The target is the FAS1 domain-containing protein YDR262W from Saccharomyces cerevisiae: KNVVNLITFKDSNGKLHKRLAPEEIPPRLHNSQVNSYPLGYKGMRDFSRPAVNLDDILGTQQRKQQEFLAELSPLSLESKLSLVNEVQIFASYVRNDVETYNKVSDPNEDLIIIAPTNRAVSQLTLKPWQFPNNIDKLESDGATEKELDTAIQENISKFVRSHIVVYNDDKNSYKKVSPGCTLLQSIDFTESKKSDSETGGDILLKKEGEVYYVASSRDEKFHAVESIENGSNGVILMVDFTLVGP

The starting binder is a nanobody of 121 residues: AVQLQASGGGFVQPGGSLRLSCAASGRTFSRYAMGWFRQAPGKEREFVSAISSSGGSTYYADSVKGRFTISRDNSKNTVYLQMNSLRAEDTATYYCAKDEYGSGSYYFDYWGQGTQVTVSS

Predicted complex (target, then binder):
């Protein structure tokens, strides 16, 4: 039994919230379904280089060497997510989605995680577990407990996977839209992709000046990336909006 | 919209016991982590205890560890706080709260009305 402290933060409406510190939140009971790596395993990643270079993706390379060396981290994106207090709702969803958890823990992956802040998630009119499957309707229509659990997990998985891009130089399906603007495919987009949409994407990334911006391709409303965390297997872009909503 | 209603407060002597209850409606109750907080006059609201959606993990503030026990009954959509060995400093309005984002987040964003606990000789 743990004695815990909650951290306090303020949402967009000025409402104070308390939550358990990330290190006191136990892992979900999916450990038998997740990959494990030996103690001391460093993977094959060369830590003298970042796993993902945003300027390469955008075609805006300049002073790449300095940014590259200053940003390196031996910690996986899984570890980084658990340490960023501002994205802990999103991080909890990642921990509970087995396939996604395996990817963010894997030293051989190259990922871009577009992590919405707690504030961004709290502004949604429905919680991520409530859409796109309409959970209230399913309950009123007499869905079994198993059917509700499945629908809820599908909602959470889709939400998480809409915010994660698998970046791979050799297999990447992103498309440069213009100089300094690139269309990316989330995991959710890639898994839903049909032949007539193979060159599209659901996420726009651009750079103006020294600031990176992200938008959903559906509305093209760009939001500034508020911080960037580099991990051994990719990068986390913190944003104050969600790429999908109800 | 489901309201959270805390109940079971009252006057009690030091060393006594009370059991607080917090009830909700709906079959999705089992998805919520739940927590208890308290606020004494002139003080900020402070964390007391939290419980995971399944009931498998419990958390306590240092000031109540060993004296208070949180539990839940998902079939009755209710969370409980058993308070033993009560002290004057436990006097406060007690609030229950839920985290509607999922069992692993512990982001308590929905609050019920409180119930008054007064510990006095």
């Amino acid at each position: 039994k743990n004695v815990v402290n909650l951290i306090t933060f303020k949402d967009s409406n000025g409402k104070l919230h308390k939550r358990l510190a990330p290190e006191e939140i136990p892992p979900r009971l999916h450990n038998s379904q997740v990959n494990s790596y030996p103690l001391g395993y460093k993977g094959m990643r060369d830590f003298s280089r970042p796993a993902v270079n945003l300027d390469d993706i955008l075609g805006t390379q300049q002073r790449k060497q300095q940014e590259f060396l200053a940003e390196l981290s031996p910690l996986s994106l899984e570890s980084k997510l658990s340490l960023v207090n501002e994205v802990q709702i999103f991080a909890s969803y990642v921990r509970n989605d087995v396939e996604t958890y395996n990817k963010v823990s894997d030293p051989n992956e190259d990922l871009i995680i577009i992590a919405p802040t707690n504030r961004a998630v709290s502004q949604l009119t429905l919680k991520p577990w409530q859409f796109p499957n309409n959970i209230d309707k399913l309950e009123s229509d007499g869905a079994t407990e198993k059917e509700l659990d499945t629908a809820i997990q599908e909602n959470i998985s889709k939400f998480v996977r809409s915010h994660i891009v698998v970046y791979n130089d050799d297999k990447n399906s992103y498309k440069k839209v213009s100089p300094g603007c690139t269309l990316l495919q989330s995991i959710d987009f890639t898994e839903s992709k049909k032949s007539d949409s193979e060159t599209g994407g659901d996420i726009l990334l651009k750079k103006e000046g020294e600031v990176y911006y992200v938008a959903s391709s559906r509305d093209e409303k760009f939001h500034a990336v508020e911080s960037i965390e580099n991990g051994s297997n990719g990068v986390i872009l913190m944003v104050d909006f969600t790429l999908v909503g109800p | 919209a489901v309201q959270l209603q805390a109940s079971g407060g009252g006057f009690v002597q030091p060393g006594g016991s009370l059991r607080l209850s917090c009830a909700a409606s709906g079959r999705t109750f089992s998805r919520y982590a739940m927590g208890w907080f308290r606020q004494a006059p002139g003080k900020e609201r402070e964390f007391v205890s939290a419980i995971s959606s399944s009931g498998g993990s419990t958390y306590y503030a240092d000031s109540v560890k060993g004296r208070f026990t949180i539990s839940r009954d998902n079939s009755k959509n209710t969370v409980y706080l058993q308070m033993n060995s009560l002290r004057a400093e436990d006097t406060a309005t007690y609030y229950c709260a839920k985290d509607e984002y999922g069992s692993g987040s512990y982001y308590f964003d929905y609050w019920g009305q409180g119930t008054q606990v007064t510990v006095s000789s």

The site combines a helical surface, including target I89, Y93, W129 and I152, with K127 on an adjoining loop and L6 and L20 on strands. The binder's CDR3 lies against target I89 and K127, its CDR1 reaches W129 and I152, and its framework covers the two leucines. Numbering runs sequentially along each chain and follows no antibody scheme.

All structures and binding changes here are computed, not measured in the lab. Each candidate is made from the best design so far, the incumbent, and compared with it. Mutations always refer to the binder.

## Candidate 1: E100→L + G102→Y

In CDR3, E100 rests against target K127 and hydrogen-bonds through its backbone to target W129, while G102 has no steady partner. The predicted status of E100→L + G102→Y is affinity far below that of the starting design. No reliable pose emerges, so contacts cannot show which mutation is responsible.

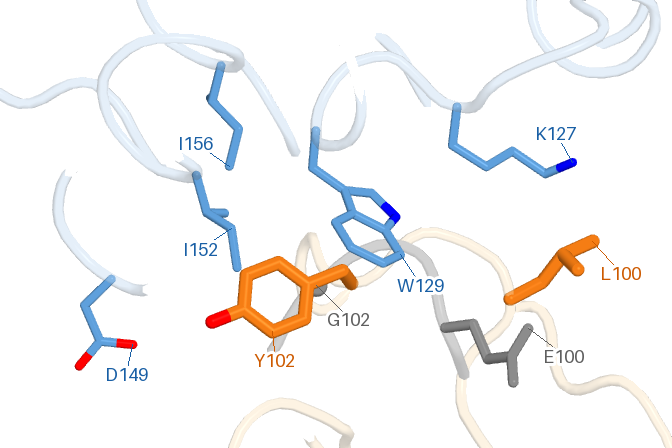
E100→L + G102→Y near target K127, W129 and I152, with the old binder laid onto the new pose, old side chains in gray, new ones in orange and target residues in blue. Here and below, any dashes link polar atoms that lie close in one sampled model; only those that persist from model to model count as bonds in the text.

## Candidate 2: E100→T

Here only the glutamate beside target K127 changes. Introducing E100→T sharply lowers predicted affinity, and the binder cannot be placed with confidence. A short, neutral threonine may be unable to replace glutamate's reach or its attraction to the lysine, at least in this sequence background.

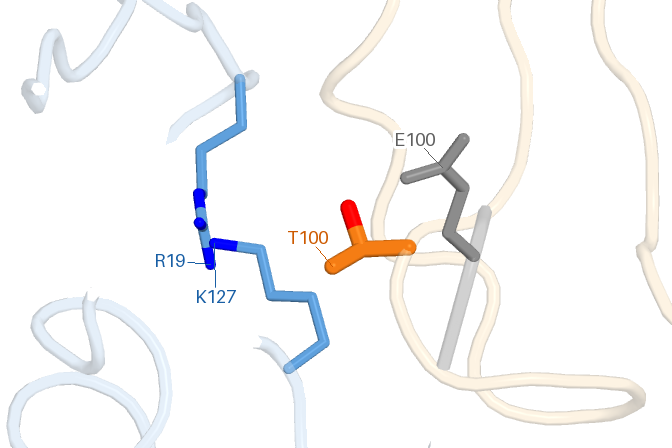
E100→T with target R19 and K127, the old binder laid onto the new pose.

## Candidate 3: S53→R + E100→L + G104→D

S53 in CDR2 has no regular contact, E100 leans on target K127, and G104 in CDR3 grazes target S92 and R95. Relative to the incumbent, these mutations greatly weaken the modelled association. The pose is uncertain and their effects cannot be separated.

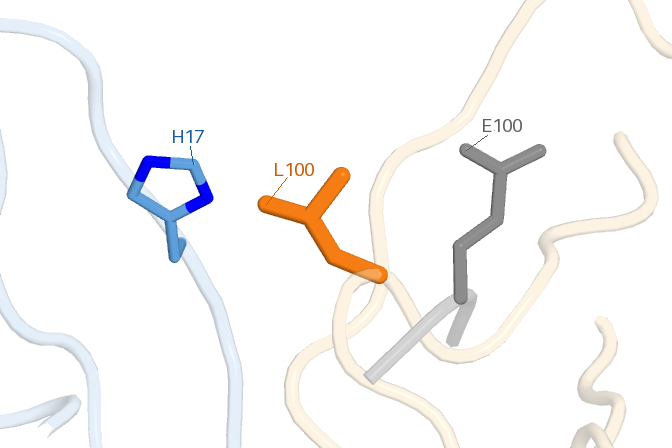
E100→L with target H17, the old binder superimposed on the new pose.

## Candidate 4: E100→L + S105→A

The same leucine substitution beside target K127 now accompanies a change at CDR3's S105, which touches target I89. Following E100→L + S105→A, the complex is predicted to be much less stable. There is no dependable structure to interpret, though loss of binder E100 is common to every candidate so far.

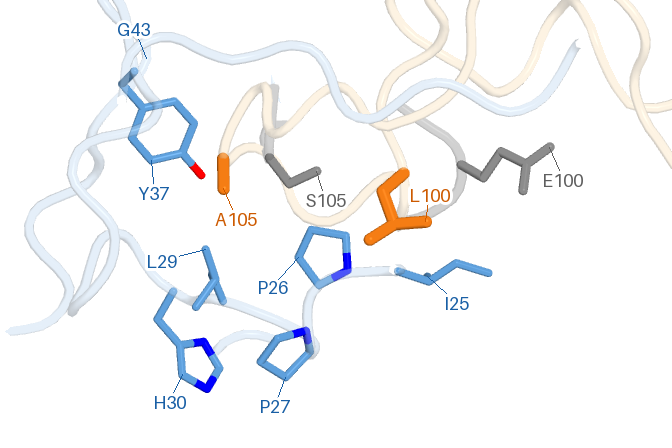
E100→L + S105→A with target P26, P27, L29 and H30, the old binder laid onto the new pose.

## Candidate 5: S53→G + E100→L

Binder S53, which has no steady contact, loses its side chain, and leucine again replaces the glutamate at target K127. The variant shows far poorer predicted binding and no well-defined pose. Suspicion again falls on position 100, although leucine has not been tested alone. The starting design remains the incumbent.

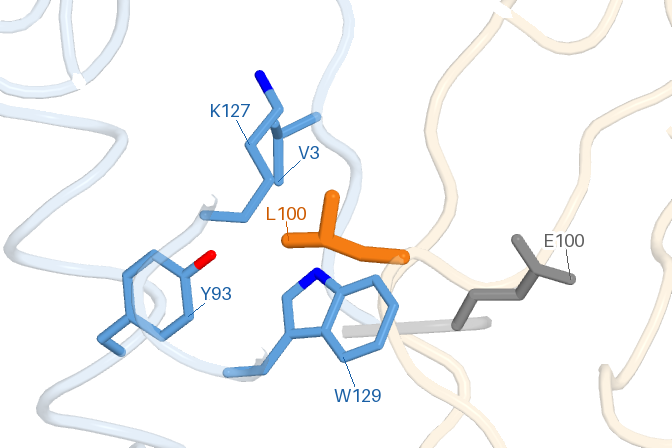
E100→L with target V3, Y93, K127 and W129.

## Candidate 6: Y32→W + E100→L

Y32 in CDR1 only brushes target W129, the residue to which E100's backbone bonds. With Y32→W + E100→L in place, the binder is predicted to outperform the incumbent, and it takes over that role.

W32 now packs against target W129, while L100 keeps the backbone bond and touches target V3 and K127. Elsewhere, binder T28 meets target L148, and binder R31 and S103 hydrogen-bond to target Q153 and N96 respectively. The salt bridge from binder D109 to target K127 is lost. Since leucine fares badly in its earlier combinations, firmer aromatic packing at 32 probably makes it acceptable here.

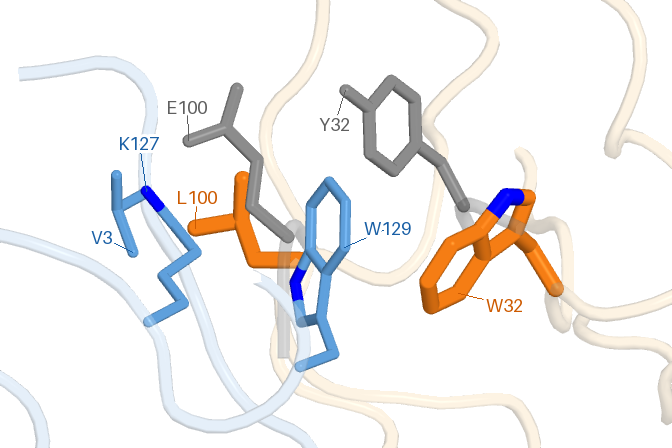
Y32→W + E100→L with target V3, K127 and W129.

## Candidate 7: W32→Y + L100→D

Binder W32 lies against target W129, and L100 against target V3 and K127. The predicted status of W32→Y + L100→D is greatly diminished affinity, with no trustworthy pose. This sequence is simply the starting design with aspartate for glutamate at 100, which suggests that negative charge alone is not enough there.

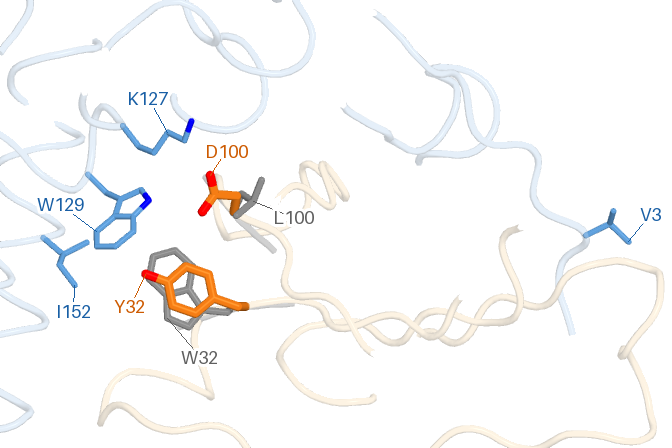
W32→Y + L100→D with target V3, K127, W129 and I152.

## Candidate 8: T28→I + W32→F + L100→Y + G102→A + G104→D

In CDR1, T28 touches target L148 and W32 touches target W129. In CDR3, L100 meets target V3 and K127, G102 has no steady contact, and G104 skims target S92. Introducing all five mutations raises predicted affinity, and this candidate becomes the incumbent.

I28 nestles against target L148 and I152, with a backbone hydrogen bond to target E145. Both F32 and A102 contact target W129. Y100 retains the contacts with target K127 and W129, while D104 stays peripheral. Binder S103 shifts its hydrogen bond from target N96 to S92, and binder R27 loses its salt bridge to target E139. Added nonpolar contact around the target's tryptophan plausibly drives the gain, but no single mutation can be credited.

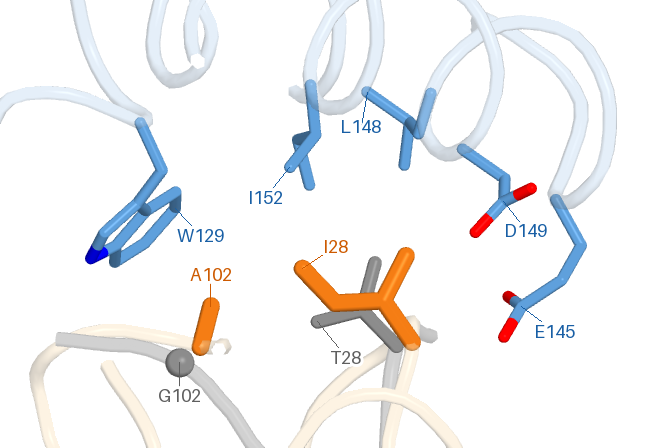
T28→I + G102→A with target W129, E145, L148 and I152.

## Candidate 9: F32→Y + Y100→T

Binder F32 sits against target W129, and Y100 against target K127. Relative to the incumbent, F32→Y + Y100→T severely weakens the computed association. The pose is unresolved, but this pairing of Y32 with T100 also fares badly in candidate 2. It may loosen the hold on both target residues at once.

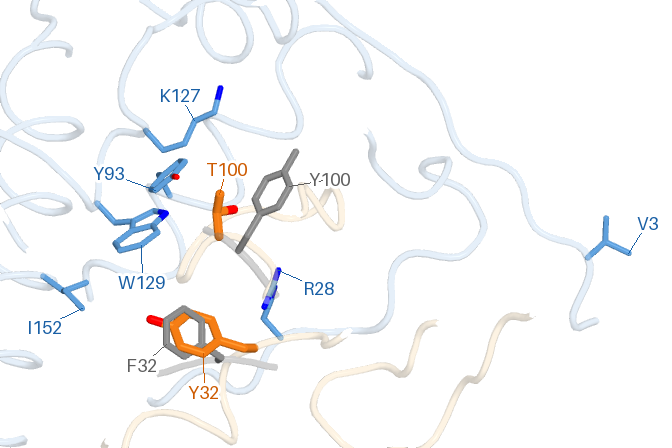
F32→Y + Y100→T with target V3, Y93, K127 and W129.

## Candidate 10: I28→V + F32→Y + Y100→E

The residues facing target W129 and K127 return to their starting identities, and I28, which touches target L148 and I152, is shortened. Following these mutations, the complex is predicted to be about equally stable, so the incumbent stays.

V28 contacts target D149 and I152. Y32 makes only glancing contact with target W129, E100 keeps its backbone bond, and binder D109 regains its salt bridge to target K127. As in the starting design, tyrosine at 32 seems workable alongside glutamate at 100.

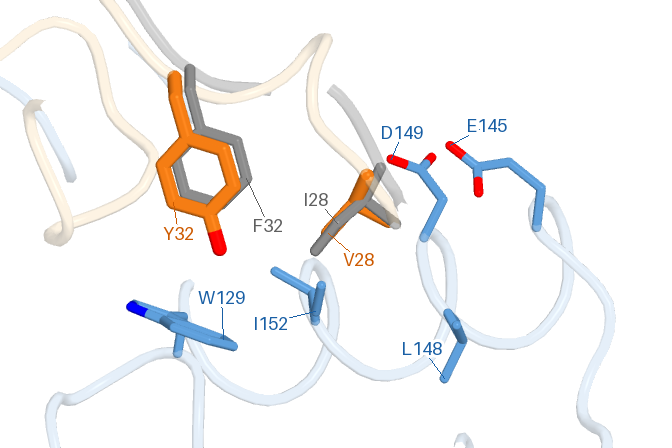
I28→V + F32→Y with target W129, L148, D149 and I152.

## Candidate 11: F32→Y + S57→E + Y100→D

Binder F32 and Y100 engage target W129 and K127, whereas S57 in CDR2 has no lasting contact. The variant shows much poorer predicted binding.

D100 forms a salt bridge with target K127, and E57 finds no partner. In CDR1, Y32 scarcely reaches target W129, I28 leaves target L148, and R27 loses its hydrogen bond to target A143 while gaining a salt bridge to target E139. The new charge pairs apparently cannot make up for looser packing.

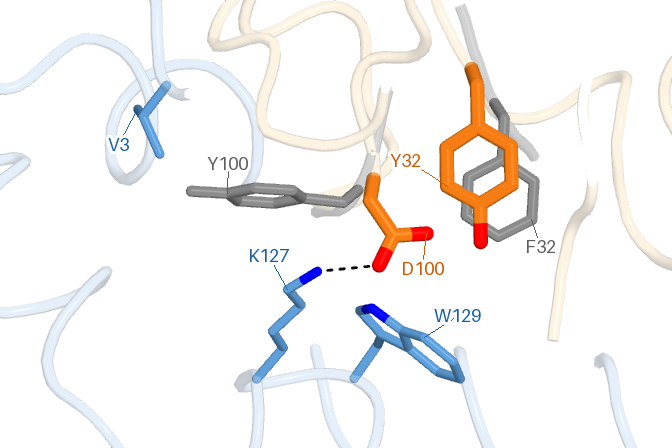
F32→Y + Y100→D with target V3, K127 and W129.

## Candidate 12: S57→E + Y100→T

Binder S57 makes no steady contact, and Y100 rests on target K127. With S57→E + Y100→T in place, the binder is predicted to outperform the incumbent slightly, and replaces it.

T100 preserves the packing on target K127 and the backbone bond to target W129. The salt bridge from binder D109 returns, while E57 remains unengaged. This design differs from candidate 9 only in having F32 and E57. Of those, F32 touches the target, making it the likelier reason threonine is tolerated.

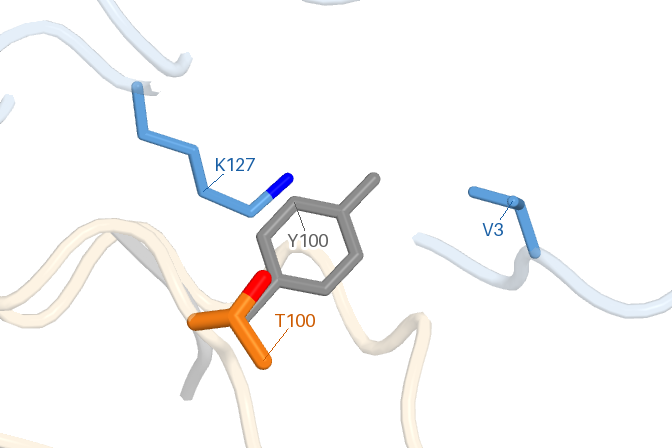
Y100→T with target V3 and K127.

## Candidate 13: T100→D + Y101→T + D104→L

Binder T100 touches target K127, and D104 lies at the fringe of target S92 and R95. Y101, also in CDR3, is surrounded by target I89, Y93, V121, K127 and P128. The predicted status of this triple mutation is affinity far below the incumbent's, with no reliable pose. Removing the ring from a largely nonpolar pocket is a plausible cause, but D100 also appears in other poor candidates, and L104 may contribute.

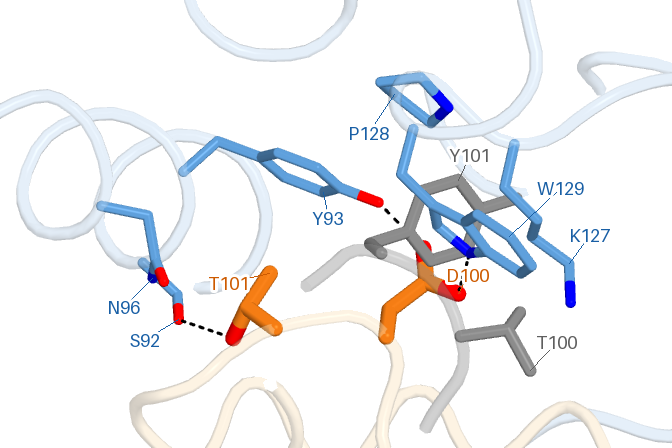
T100→D + Y101→T with target Y93, K127, P128 and W129, the old binder laid onto the new pose.

## Candidate 14: F32→Y + S53→R

Binder F32 presses on target W129, while S53 has no consistent partner. Introducing F32→Y + S53→R keeps predicted affinity about the same, and the incumbent is retained.

Y32 again has little contact with target W129, but R53 and the backbone of binder S103 hydrogen-bond to target N96. These bonds may offset the lost packing, which would explain why Y32 with T100 holds up here but not in candidate 9, though E57 also differs.

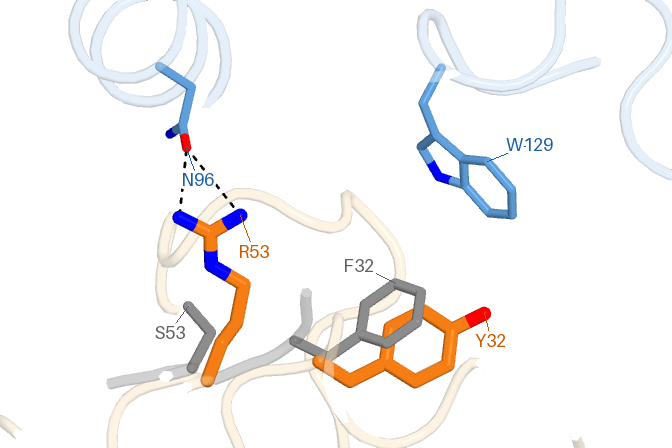
F32→Y + S53→R with target N96 and W129.

## Candidate 15: S103→W + Y106→I

In CDR3, S103 hydrogen-bonds to target S92 and touches target Y93. Y106 lies against target L6 and K18, and its backbone bonds to target L6 and Q88. Relative to the incumbent, S103→W + Y106→I greatly weakens the predicted association.

The pose shifts. W103 reaches target N96, I152, Q153 and I156, while I106 keeps only the bond to target Q88, and binder I28 loses target I152. The bulky tryptophan may displace the binder, the isoleucine may loosen its hold on the strand, or both.

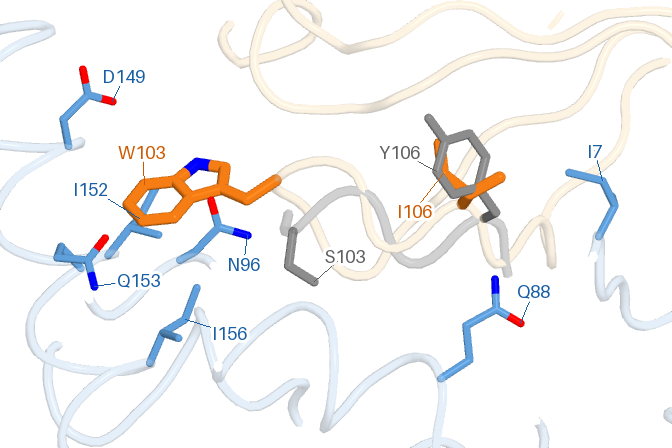
S103→W + Y106→I with target Q88, N96, I152 and I156.

## What this target wants

The best design is candidate 12, predicted to bind far better than the start. It carries T28→I + Y32→F + S57→E + E100→T + G102→A + G104→D.

Its sequence is: AVQLQASGGGFVQPGGSLRLSCAASGRIFSRFAMGWFRQAPGKEREFVSAISSSGGETYYADSVKGRFTISRDNSKNTVYLQMNSLRAEDTATYYCAKDTYASDSYYFDYWGQGTQVTVSS

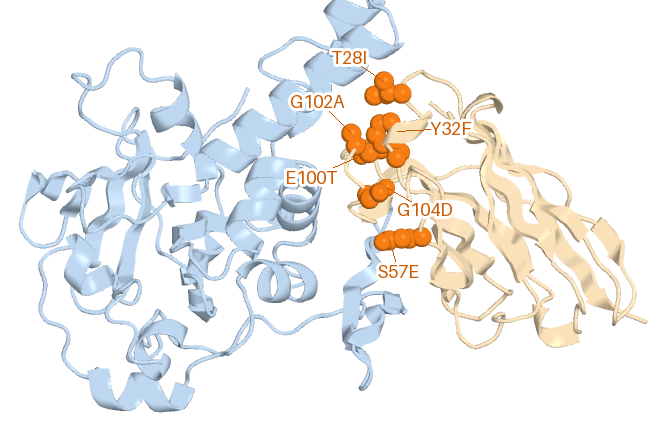
The final complex, with the target pale blue, the binder pale orange and side chains that differ from the start as orange spheres.

The predictions favor nonpolar packing around target W129, L148 and I152. On the binder, that means phenylalanine or tryptophan at 32, isoleucine or perhaps valine at 28, and alanine at 102, although each is tested only in combination. Position 100 bonds to target W129 through its backbone, and the suitable side chain depends on context: glutamate works with Y32, leucine with W32, and tyrosine or threonine with F32.

The favored designs also keep binder Y101 in its pocket, a small polar S103 beside target S92, and Y106 along the strand at target L6. Binder F37, F47 and F108 cover that same leucine, but are never varied. E57 and D104 have no clear role.

The predictions argue against aspartate at 100, even when it forms a salt bridge, and against pairing Y32 with leucine or threonine at 100 unless other contacts compensate. They also advise caution about removing the rings at 101 and 106 or adding bulk at 103.